Designing a nanobody against the molybdopterin synthase sulfur carrier subunit

The target is the molybdopterin synthase sulfur carrier subunit from Arenicella.

Target sequence: MIKVRLFAHLRELAGTDTLEIPIGVMRTTGDLLDGLTPYAPSALIEALDDQSAMISVDQRYAGWEAPLHDGAEVGILPPVSGG

Starting nanobody, numbered sequentially rather than by an antibody scheme: QVQLVESGGGLVQAGGSLRLSCAASGSISNIVMMGWYRQAPGKQRELVAVIMDDGDTFYADSVEGRSTISSDNAKNTVYLQLSSLKPEDTAVYYCNALQPNPENPNRLDAYWGQGTQVTVSS

In silico complex, binder last:
């Protein structure tokens, strides 16, 4: 299981501040959109599609090409430029 | 408009510590994220640390274990405590803040300070 935390306006797009999703075949943060799609509203997926959001793994900045492990806590933060 | 003013930079010996401050003023409604970024000569600006409106913090790997971000919400001020400083930490440190646009709350407006120089000598 991956715990996904959402911050700022992303909470409103998701309708929640936390999602739990199975790790499944995900191996990196680049796989997050596919892994989230069955569990998250389309509005959230659309907001994340350009990969401008900042991604953390276990409270450390990771970006969209970082390893994911089972039990990881992923944070999705707004882009530094806003938007 | 929000204005961000950094302070606390300077020259410090390797192994030393500094505390940076960033005070926000102006048309503050609801700042949802504040953070510190740095830019060394010839390099791109990089994240150092951010703090969210719920108090959660996130750090770059390069400063993990050597930095602490904190906030004083009553003063709209964020702090970055840097310790065990290395010459590679030499950079201009910029404060950043995000708050919702009042005409379109799904958009966040971004604000930047002018930066404060940190120089770490060996």
């Amino acid at each position: 299981m991956i715990k996904v935390r959402l911050f700022a306006h992303l909470r409103e797009l998701a309708g929640t501040d936390t999602l739990e999703i199975p790790i499944g075949v995900m191996r990196t943060t680049g796989d997050l959109l596919d892994g989230l799609t069955p569990y998250a509203p389309s509005a959230l997926i659309e907001a994340l599609d350009d990969q401008s959001a900042m991604i953390s793994v276990d409270q450390r900045y990771a970006g969209w090409e970082a390893p994911l492990h089972d039990g990881a806590e992923v944070g999705i933060l707004p882009p530094v430029s806003g938007g | 408009q929000v204005q961000l003013v950094e302070s606390g930079g300077g020259l410090v010996q390797a192994g030393g510590s500094l505390r940076l401050s960033c005070a926000a003023s102006g048309s503050i409604s609801n700042i949802v994220m504040m953070g510190w970024y740095r830019q060394a000569p010839g390099k791109q600006r990089e994240l150092v640390a951010v703090i969210m409106d719920d108090g959660d913090t996130f750090y770059a790997d390069s400063v993990e274990g050597r930095s602490t971000i904190s906030s004083d919400n009553a003063k709209n001020t964020v702090y970055l405590q840097l310790s065990s400083l290395k010459p590679e930490d030499t950079a201009v440190y910029y404060c950043n803040a995000l708050q919702p646009n009042p005409e379109n709350p799904n958009r966040l407006d971004a604000y930047w300070g002018q930066g404060t120089q940190v120089t770490v000598s060996s």

All structures and binding effects described here are predicted by computation, and none has been measured.

Mutant 1. The binder changes p.Asp53Tyr in CDR2 and p.Leu98Ser in CDR3 are predicted to weaken binding greatly. In the starting design, Asp53 forms a salt bridge with target Arg11, and Leu98 rests against Pro78 and Gly82 in the target's C-terminal tail. The mutant cannot be placed reliably, so its contacts are unknown. Losing the charge, the nonpolar packing or both may be responsible. The starting design remains the template, the design on which the next changes are made.

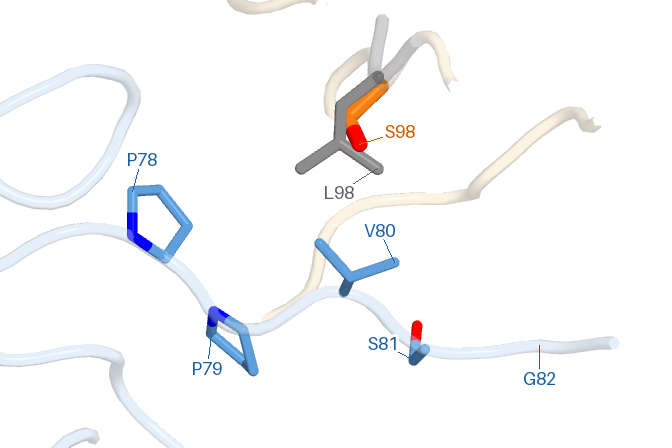
The p.Leu98Ser change beside target Pro78 to Gly82, with the old side chain gray, the new one orange and target residues blue. In every panel, a dashed line is a polar contact in that particular model; the text follows the consensus of the predictions, so the two can differ.

Mutant 2. With p.Asn106Gln and p.Leu108Gln, both in CDR3, predicted binding is much stronger. Gln106 grazes target His9 and Gly83, as asparagine did, and now also Leu13. Gln108 gives up leucine's contact with target Pro78 but keeps the packing on His9 and Gly82 and the main-chain hydrogen bond to Gly83. An amide may suit these polar surroundings, although such modest differences explain little of the gain. The pair enters the template.

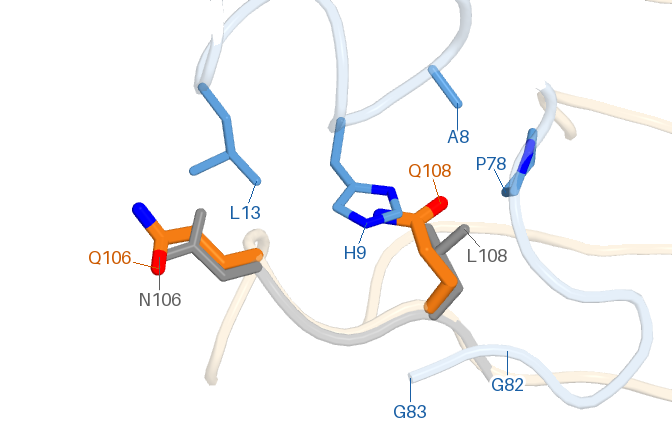
The p.Leu108Gln and p.Asn106Gln changes near target His9, Leu13, Pro78, Gly82 and Gly83.

Mutant 3. Combining p.Gln106Gly with p.Gln108Asp gives a far poorer predicted binder. Both new residues hydrogen-bond to target His9, Gly106 through its backbone, but position 108 loses its hold on Gly82 and Gly83. Binder Asp56 also leaves target Phe7, and binder Asn96 loses a hydrogen bond to the backbone of target Val80. New bonds to His9 apparently do not make up for a looser grip on the tail.

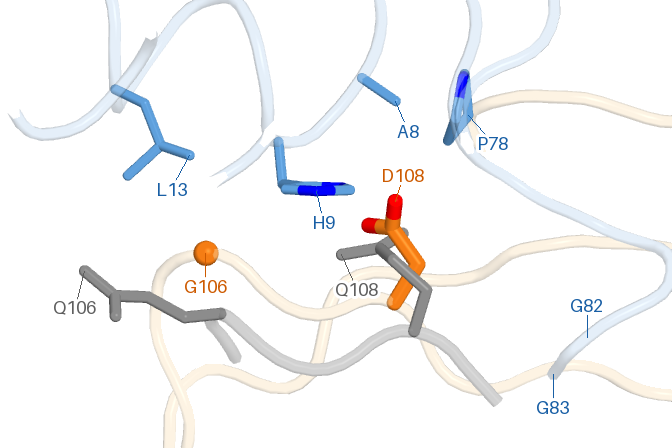
The p.Gln108Asp and p.Gln106Gly changes near target His9, Gly82 and Gly83.

Mutant 4. On its own, p.Gln108Tyr is predicted to weaken binding. The ring lies against target Ala8, His9 and Pro78, with hydrogen bonds to His9. However, the contacts with Gly82 and Gly83 disappear, as does the bond from binder Asn96 to target Val80. As in mutant 3, the tail seems to matter more than extra interaction with His9. Gln108 stays.

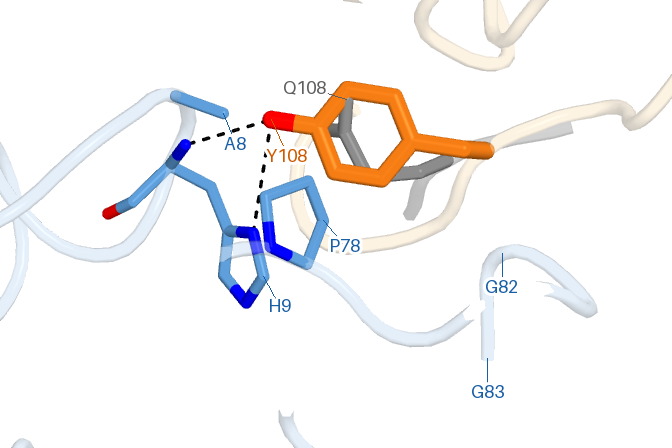
The p.Gln108Tyr change among target Ala8, His9, Pro78, Gly82 and Gly83.

Mutant 5. The pair p.Phe58Trp and p.Arg107Glu is predicted to be very damaging. In CDR2, Phe58 sits on target Phe7, Ser56, Gln59 and Leu77. Tryptophan spreads further, to Met54, Gly75 and Ile76, while binder Met33 shifts from target Met54 and Pro78 to Leu77. Glu107 loses arginine's light touch on target Gly83, and the Asn96 bond to the tail goes too. Crowding by the larger ring and the charge reversal are both plausible causes.

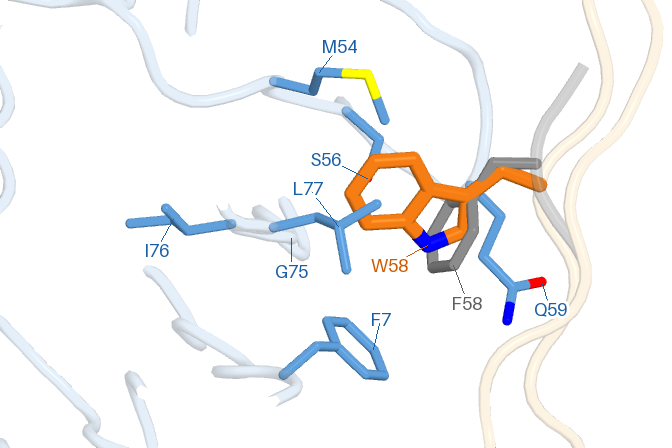
The p.Phe58Trp change against target Phe7, Met54, Ser56, Gln59 and Leu77.

Mutant 6. A design carrying p.Tyr59Ile and p.Ala110Gly is expected to be a weaker binder. Binder residue 59 pairs with the target through its main chain, and isoleucine keeps the hydrogen bond to Tyr61 but drops the one to Gln59. Without a methyl group, Gly110 only brushes target Ser81 and Gly82, where alanine packed on Ser81. The contacts of binder Asn96 and Gln108 with the tail also loosen, so either site could account for the loss.

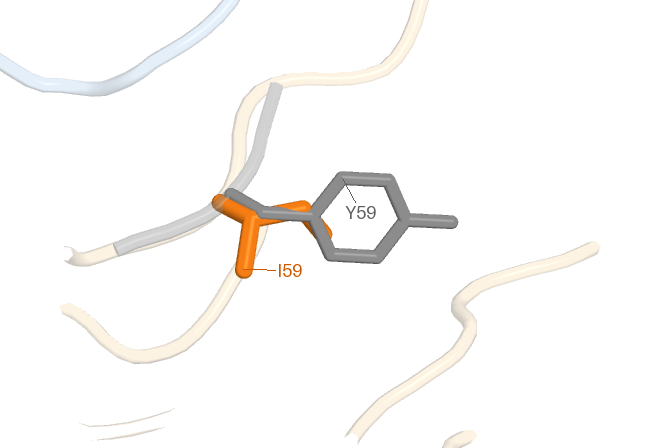
The p.Tyr59Ile change, with no target residue near enough to be drawn.

Mutant 7. Predicted binding is weaker with p.Asp56Glu and p.Thr57Asp in CDR2. Glu56 preserves aspartate's salt bridge to target Arg5 and its packing on Phe7, but the longer side chain brings negative charge near target Glu73. Asp57, like threonine, hardly meets target Gln59. Repulsion is a reasonable explanation, though the two changes are not separated.

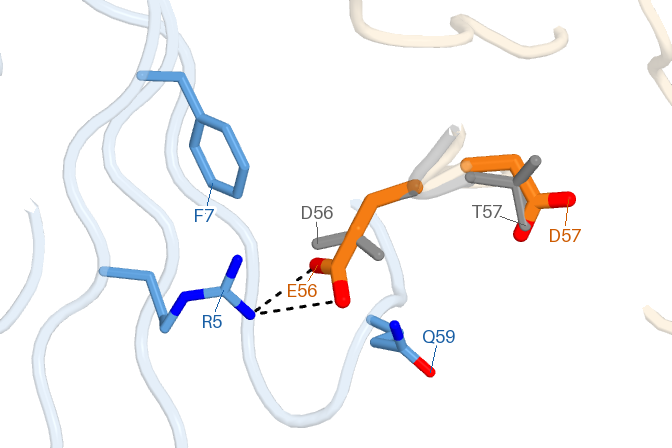
The p.Asp56Glu and p.Thr57Asp changes near target Arg5, Phe7 and Gln59.

Mutant 8. Together, p.Asp53Ala and p.Phe58Leu are predicted to weaken binding sharply. Ala53 makes no lasting contact, although binder Asp54 takes over the salt bridge with target Arg11. Leu58 retains target Ser56, Gln59 and Leu77 and adds Arg60, but no longer reaches Phe7. Since the salt bridge is replaced, poorer coverage of Phe7 may be part of the cost.

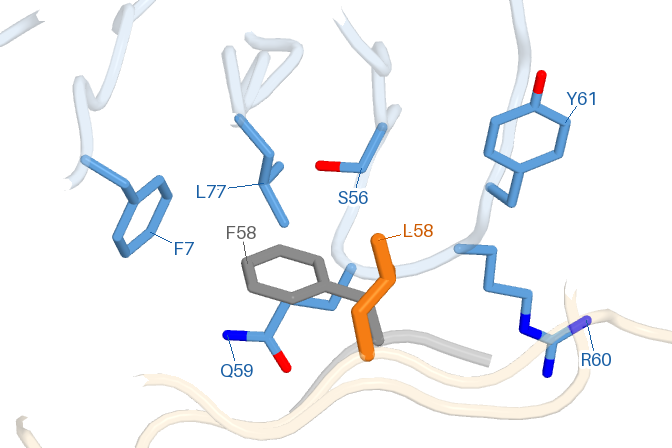
The p.Phe58Leu change near target Phe7, Ser56, Gln59, Arg60 and Leu77.

Mutant 9. The single change p.Asn96Arg, at the base of CDR3, makes a much poorer predicted binder. Asn96 lies against target Val80 and hydrogen-bonds to its backbone. No dependable binding arrangement emerges with arginine. A long, charged side chain probably fits badly where the tail's nonpolar valine meets the binder.

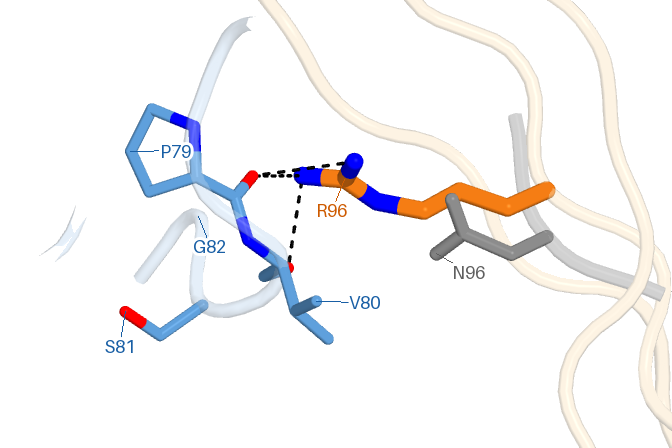
The p.Asn96Arg change beside target Pro79, Val80, Ser81 and Gly82.

Mutant 10. Pairing p.Thr57Ile with p.Phe58Trp is predicted to be highly damaging. In the template, Thr57 only skims target Gln59, while Phe58 covers the patch around Phe7 and Leu77. The mutant's position on the target is too uncertain to read contacts from. Tryptophan has now fared badly with different partners, which suggests, without proving, that it is too bulky here.

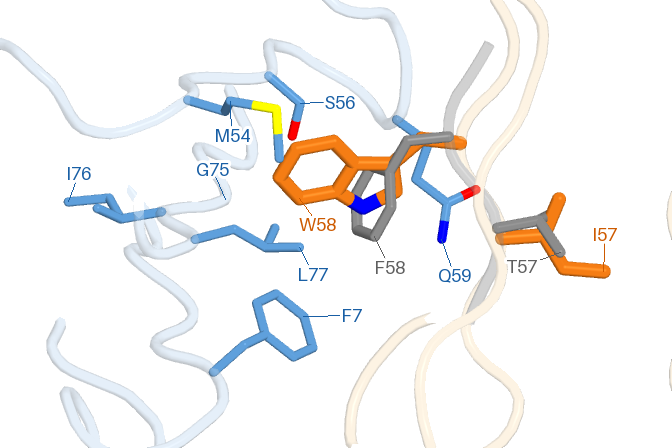
The p.Phe58Trp and p.Thr57Ile changes near target Phe7, Met54, Ser56, Gln59 and Leu77.

Mutant 11. With p.Thr57Tyr and p.Phe58Tyr, the nanobody is expected to be a far weaker binder. Tyr57 still only skims target Gln59, and Tyr58 meets the same target residues as phenylalanine: Phe7, Ser56, Gln59 and Leu77. The contacts do not explain this result. Burying a hydroxyl group at position 58 could carry a cost, but that is conjecture.

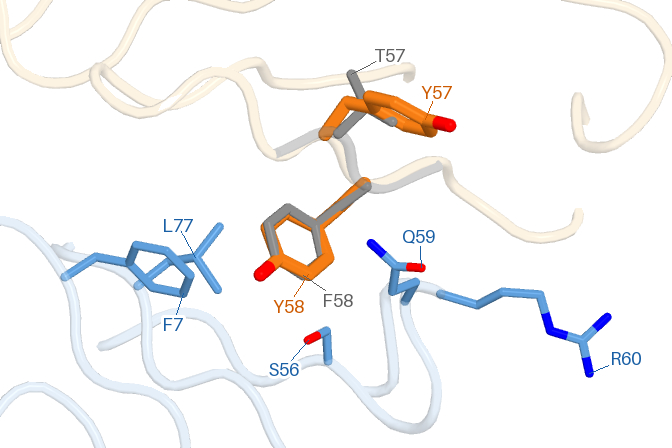
The p.Phe58Tyr and p.Thr57Tyr changes near target Phe7, Ser56, Gln59 and Leu77.

Mutant 12. Predicted binding is much weaker after p.Asn96Trp and p.Arg107Thr. Trp96 still touches target Val80 but lacks the backbone hydrogen bond, and Thr107 loses touch with Gly83. Binder Tyr37 comes off target Val80, Asp53 off Arg11, and Asp56 off Phe7. Taken with mutant 9, this suggests that a large residue at 96 disturbs the seating of the tail and, with it, the wider interface.

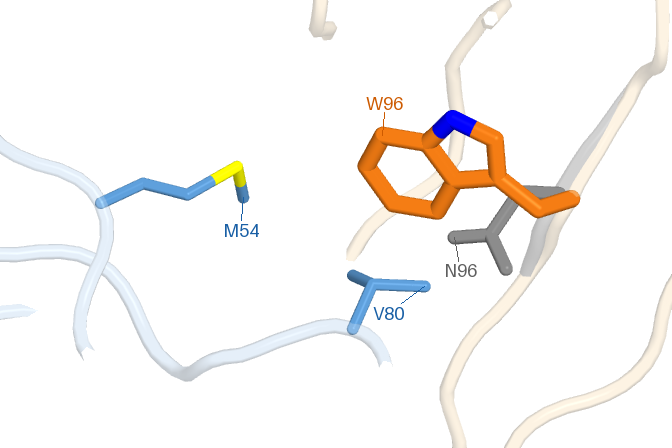
The p.Asn96Trp change beside target Met54 and Val80.

Mutant 13. In CDR1, p.Val32Trp and p.Met33Phe are predicted to weaken binding severely. The template's Val32 rests on target Ala8, and its Met33 on Met54 and Pro78. No trustworthy complex is obtained for the mutant. Both changes keep the surface nonpolar while enlarging it, so lack of room is a likely problem.

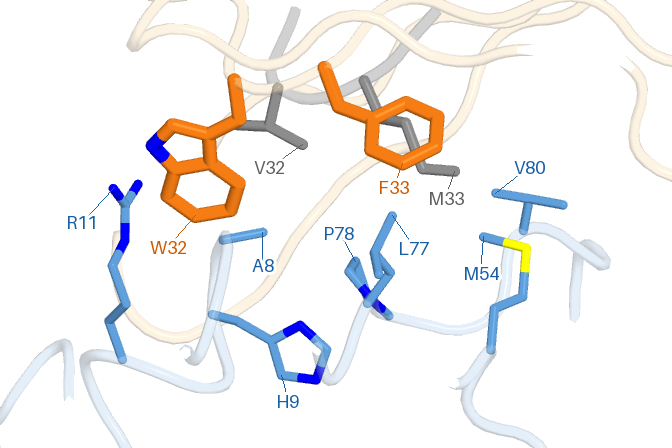
The p.Met33Phe and p.Val32Trp changes near target Ala8, Met54 and Pro78.

Mutant 14. The combination of p.Phe58Tyr and p.Leu98Phe is a much poorer predicted binder. It alters both the ring over target Phe7 and Leu77 and the leucine on target Pro78, and leaves the binding geometry unresolved. Tyr58 and a replacement of Leu98 have each appeared in an earlier poor mutant, so neither can be singled out. The template is still mutant 2.

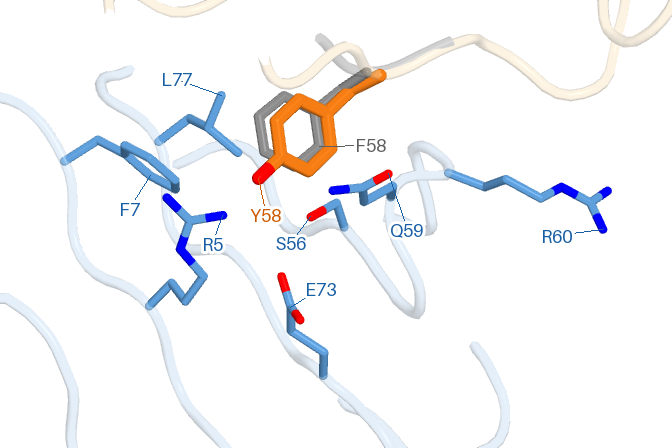
The p.Phe58Tyr change near target Phe7, Ser56, Gln59 and Leu77.

Mutant 15. Made alone, p.Asp56Tyr is predicted to be advantageous. Tyrosine trades the salt bridge with target Arg5 for packing on Arg5, Gln59 and Leu77, keeps Phe7, and hydrogen-bonds to target Ser56. The backbone of binder Thr57 now bonds to target Gln59, and binder Phe58 moves from Phe7 toward target Met54 and Tyr61. Binder Asp53 also loses its salt bridge to Arg11. A broad, neutral ring with a polar tip evidently suits this strand surface better than an acid does. This mutant becomes the template.

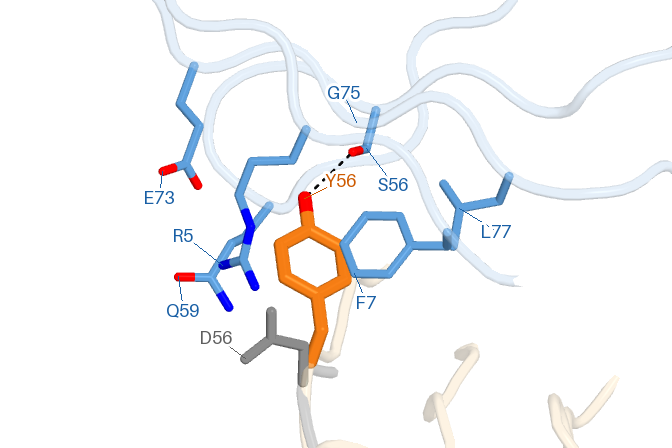
The p.Asp56Tyr change among target Arg5, Phe7, Ser56, Gln59 and Leu77.

Mutant 16. Introducing p.Asp54Ser and p.Ala110Val is predicted to weaken binding. Binder Asp54 supplies the remaining salt bridge to target Arg5 and packs on Phe7, whereas serine merely brushes Phe7. Val110 contacts target Val80 instead of Ser81, while binder Asn96 loses Val80 altogether and Tyr56 leaves Leu77. The missing charge and a branched residue crowding the tail could both contribute.

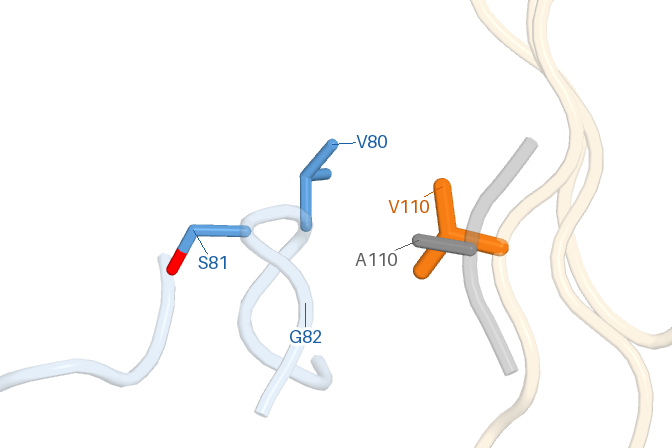
The p.Ala110Val change beside target Val80, Ser81 and Gly82.

Mutant 17. With p.Phe58Met and p.Ala110Ser, the design is a better predicted binder. Flexible Met58 keeps phenylalanine's contacts with target Met54, Ser56, Gln59, Arg60, Tyr61 and Leu77. Ser110 stays on target Ser81 and adds a hydrogen bond to the Val80 backbone, while binder Asn96 loses its own. Binder Met52 gains target Pro78 and Thr57 bonds further with Gln59, although Tyr56 leaves Leu77. Either change may be responsible, and both enter the template.

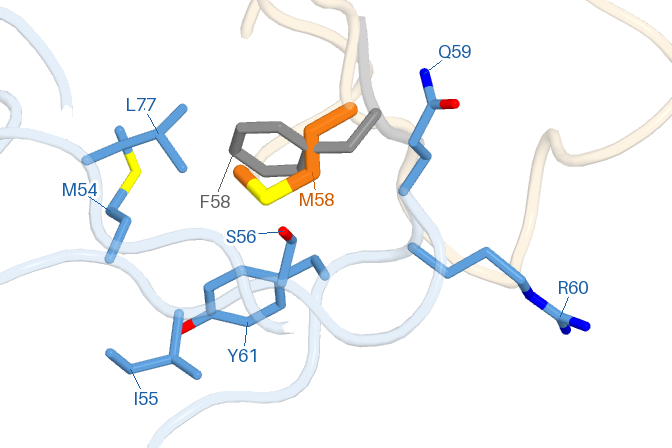
The p.Phe58Met change against target Met54, Ser56, Gln59, Arg60, Tyr61 and Leu77.

Mutant 18. The change p.Arg107Val is predicted to be tolerated, with binding about the same. In this template, Arg107 packs on target Gly83 and hydrogen-bonds to its backbone, and valine does neither. Binder Gln108 also loses its bond to Gly83, and Ser110 its contacts with Val80 and Ser81. The contacts do not explain the neutral result, which warns against treating any one bond to the tail as essential. Arg107 is retained.

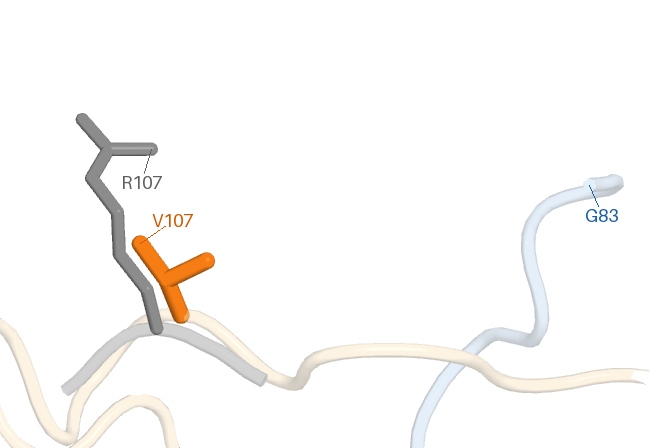
The p.Arg107Val change beside target Gly83.

Mutant 19. Predicted binding is weaker with p.Tyr56Ala. Alanine still touches target Phe7 but loses the packing on Arg5 and Gln59 and the hydrogen bond to target Ser56. Binder Thr57 no longer bonds to Gln59, and the return of the salt bridge from binder Asp53 to target Arg11 does not compensate. The benefit of Tyr56 therefore seems to come from the side chain itself, beyond simply removing an acid.

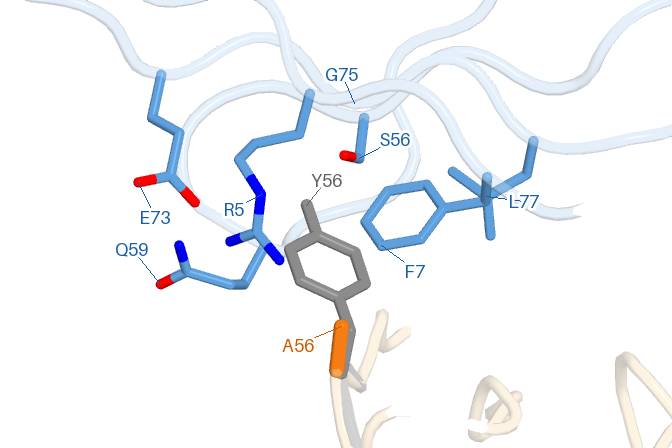
The p.Tyr56Ala change among target Arg5, Phe7, Ser56 and Gln59.

The best design overall is mutant 17, which carries p.Asp56Tyr, p.Phe58Met, p.Asn106Gln, p.Leu108Gln and p.Ala110Ser. Its modelled interface is confident, and it is expected to be a much stronger binder than the starting nanobody.

Final sequence: QVQLVESGGGLVQAGGSLRLSCAASGSISNIVMMGWYRQAPGKQRELVAVIMDDGYTMYADSVEGRSTISSDNAKNTVYLQLSSLKPEDTAVYYCNALQPNPENPQRQDSYWGQGTQVTVSS

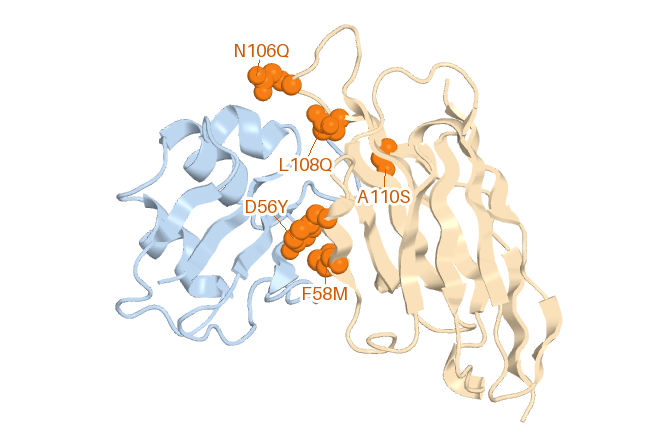
The whole final complex, with the target pale blue, the binder pale orange and side chains that differ from the start as orange spheres.

On the target's strands and the loop from Gln59 to Tyr61, the predictions favor close packing by CDR2. Tyrosine at binder position 56 has the clearest support, covering target Arg5 and Phe7 and bonding to Ser56. Beside it, the favored design has nonpolar methionines at 52 and 58, backbone pairing through Tyr59, and acids at 54 and 61 facing target Arg5 and Arg60. The salt bridge to target Arg11 appears dispensable.

Along the target's tail, the predictions favor moderate nonpolar side chains, binder Met33 and Leu98, on Pro78, with framework Tyr37 and Trp112 against Val80. Neutral polar residues complete this surface: compact ones at binder positions 96 and 110, and glutamine at 108 reaching target Gly82 and Gly83. Position 107 accepts valine as well as arginine.

The predictions argue against bulk at binder position 96 and against exchanging the tail contacts of 108 for bonds to target His9. Less certainly, because the changes came in pairs, they also disfavor aromatic residues at 32 and 33, tryptophan or tyrosine at 58, and an acid that approaches target Glu73.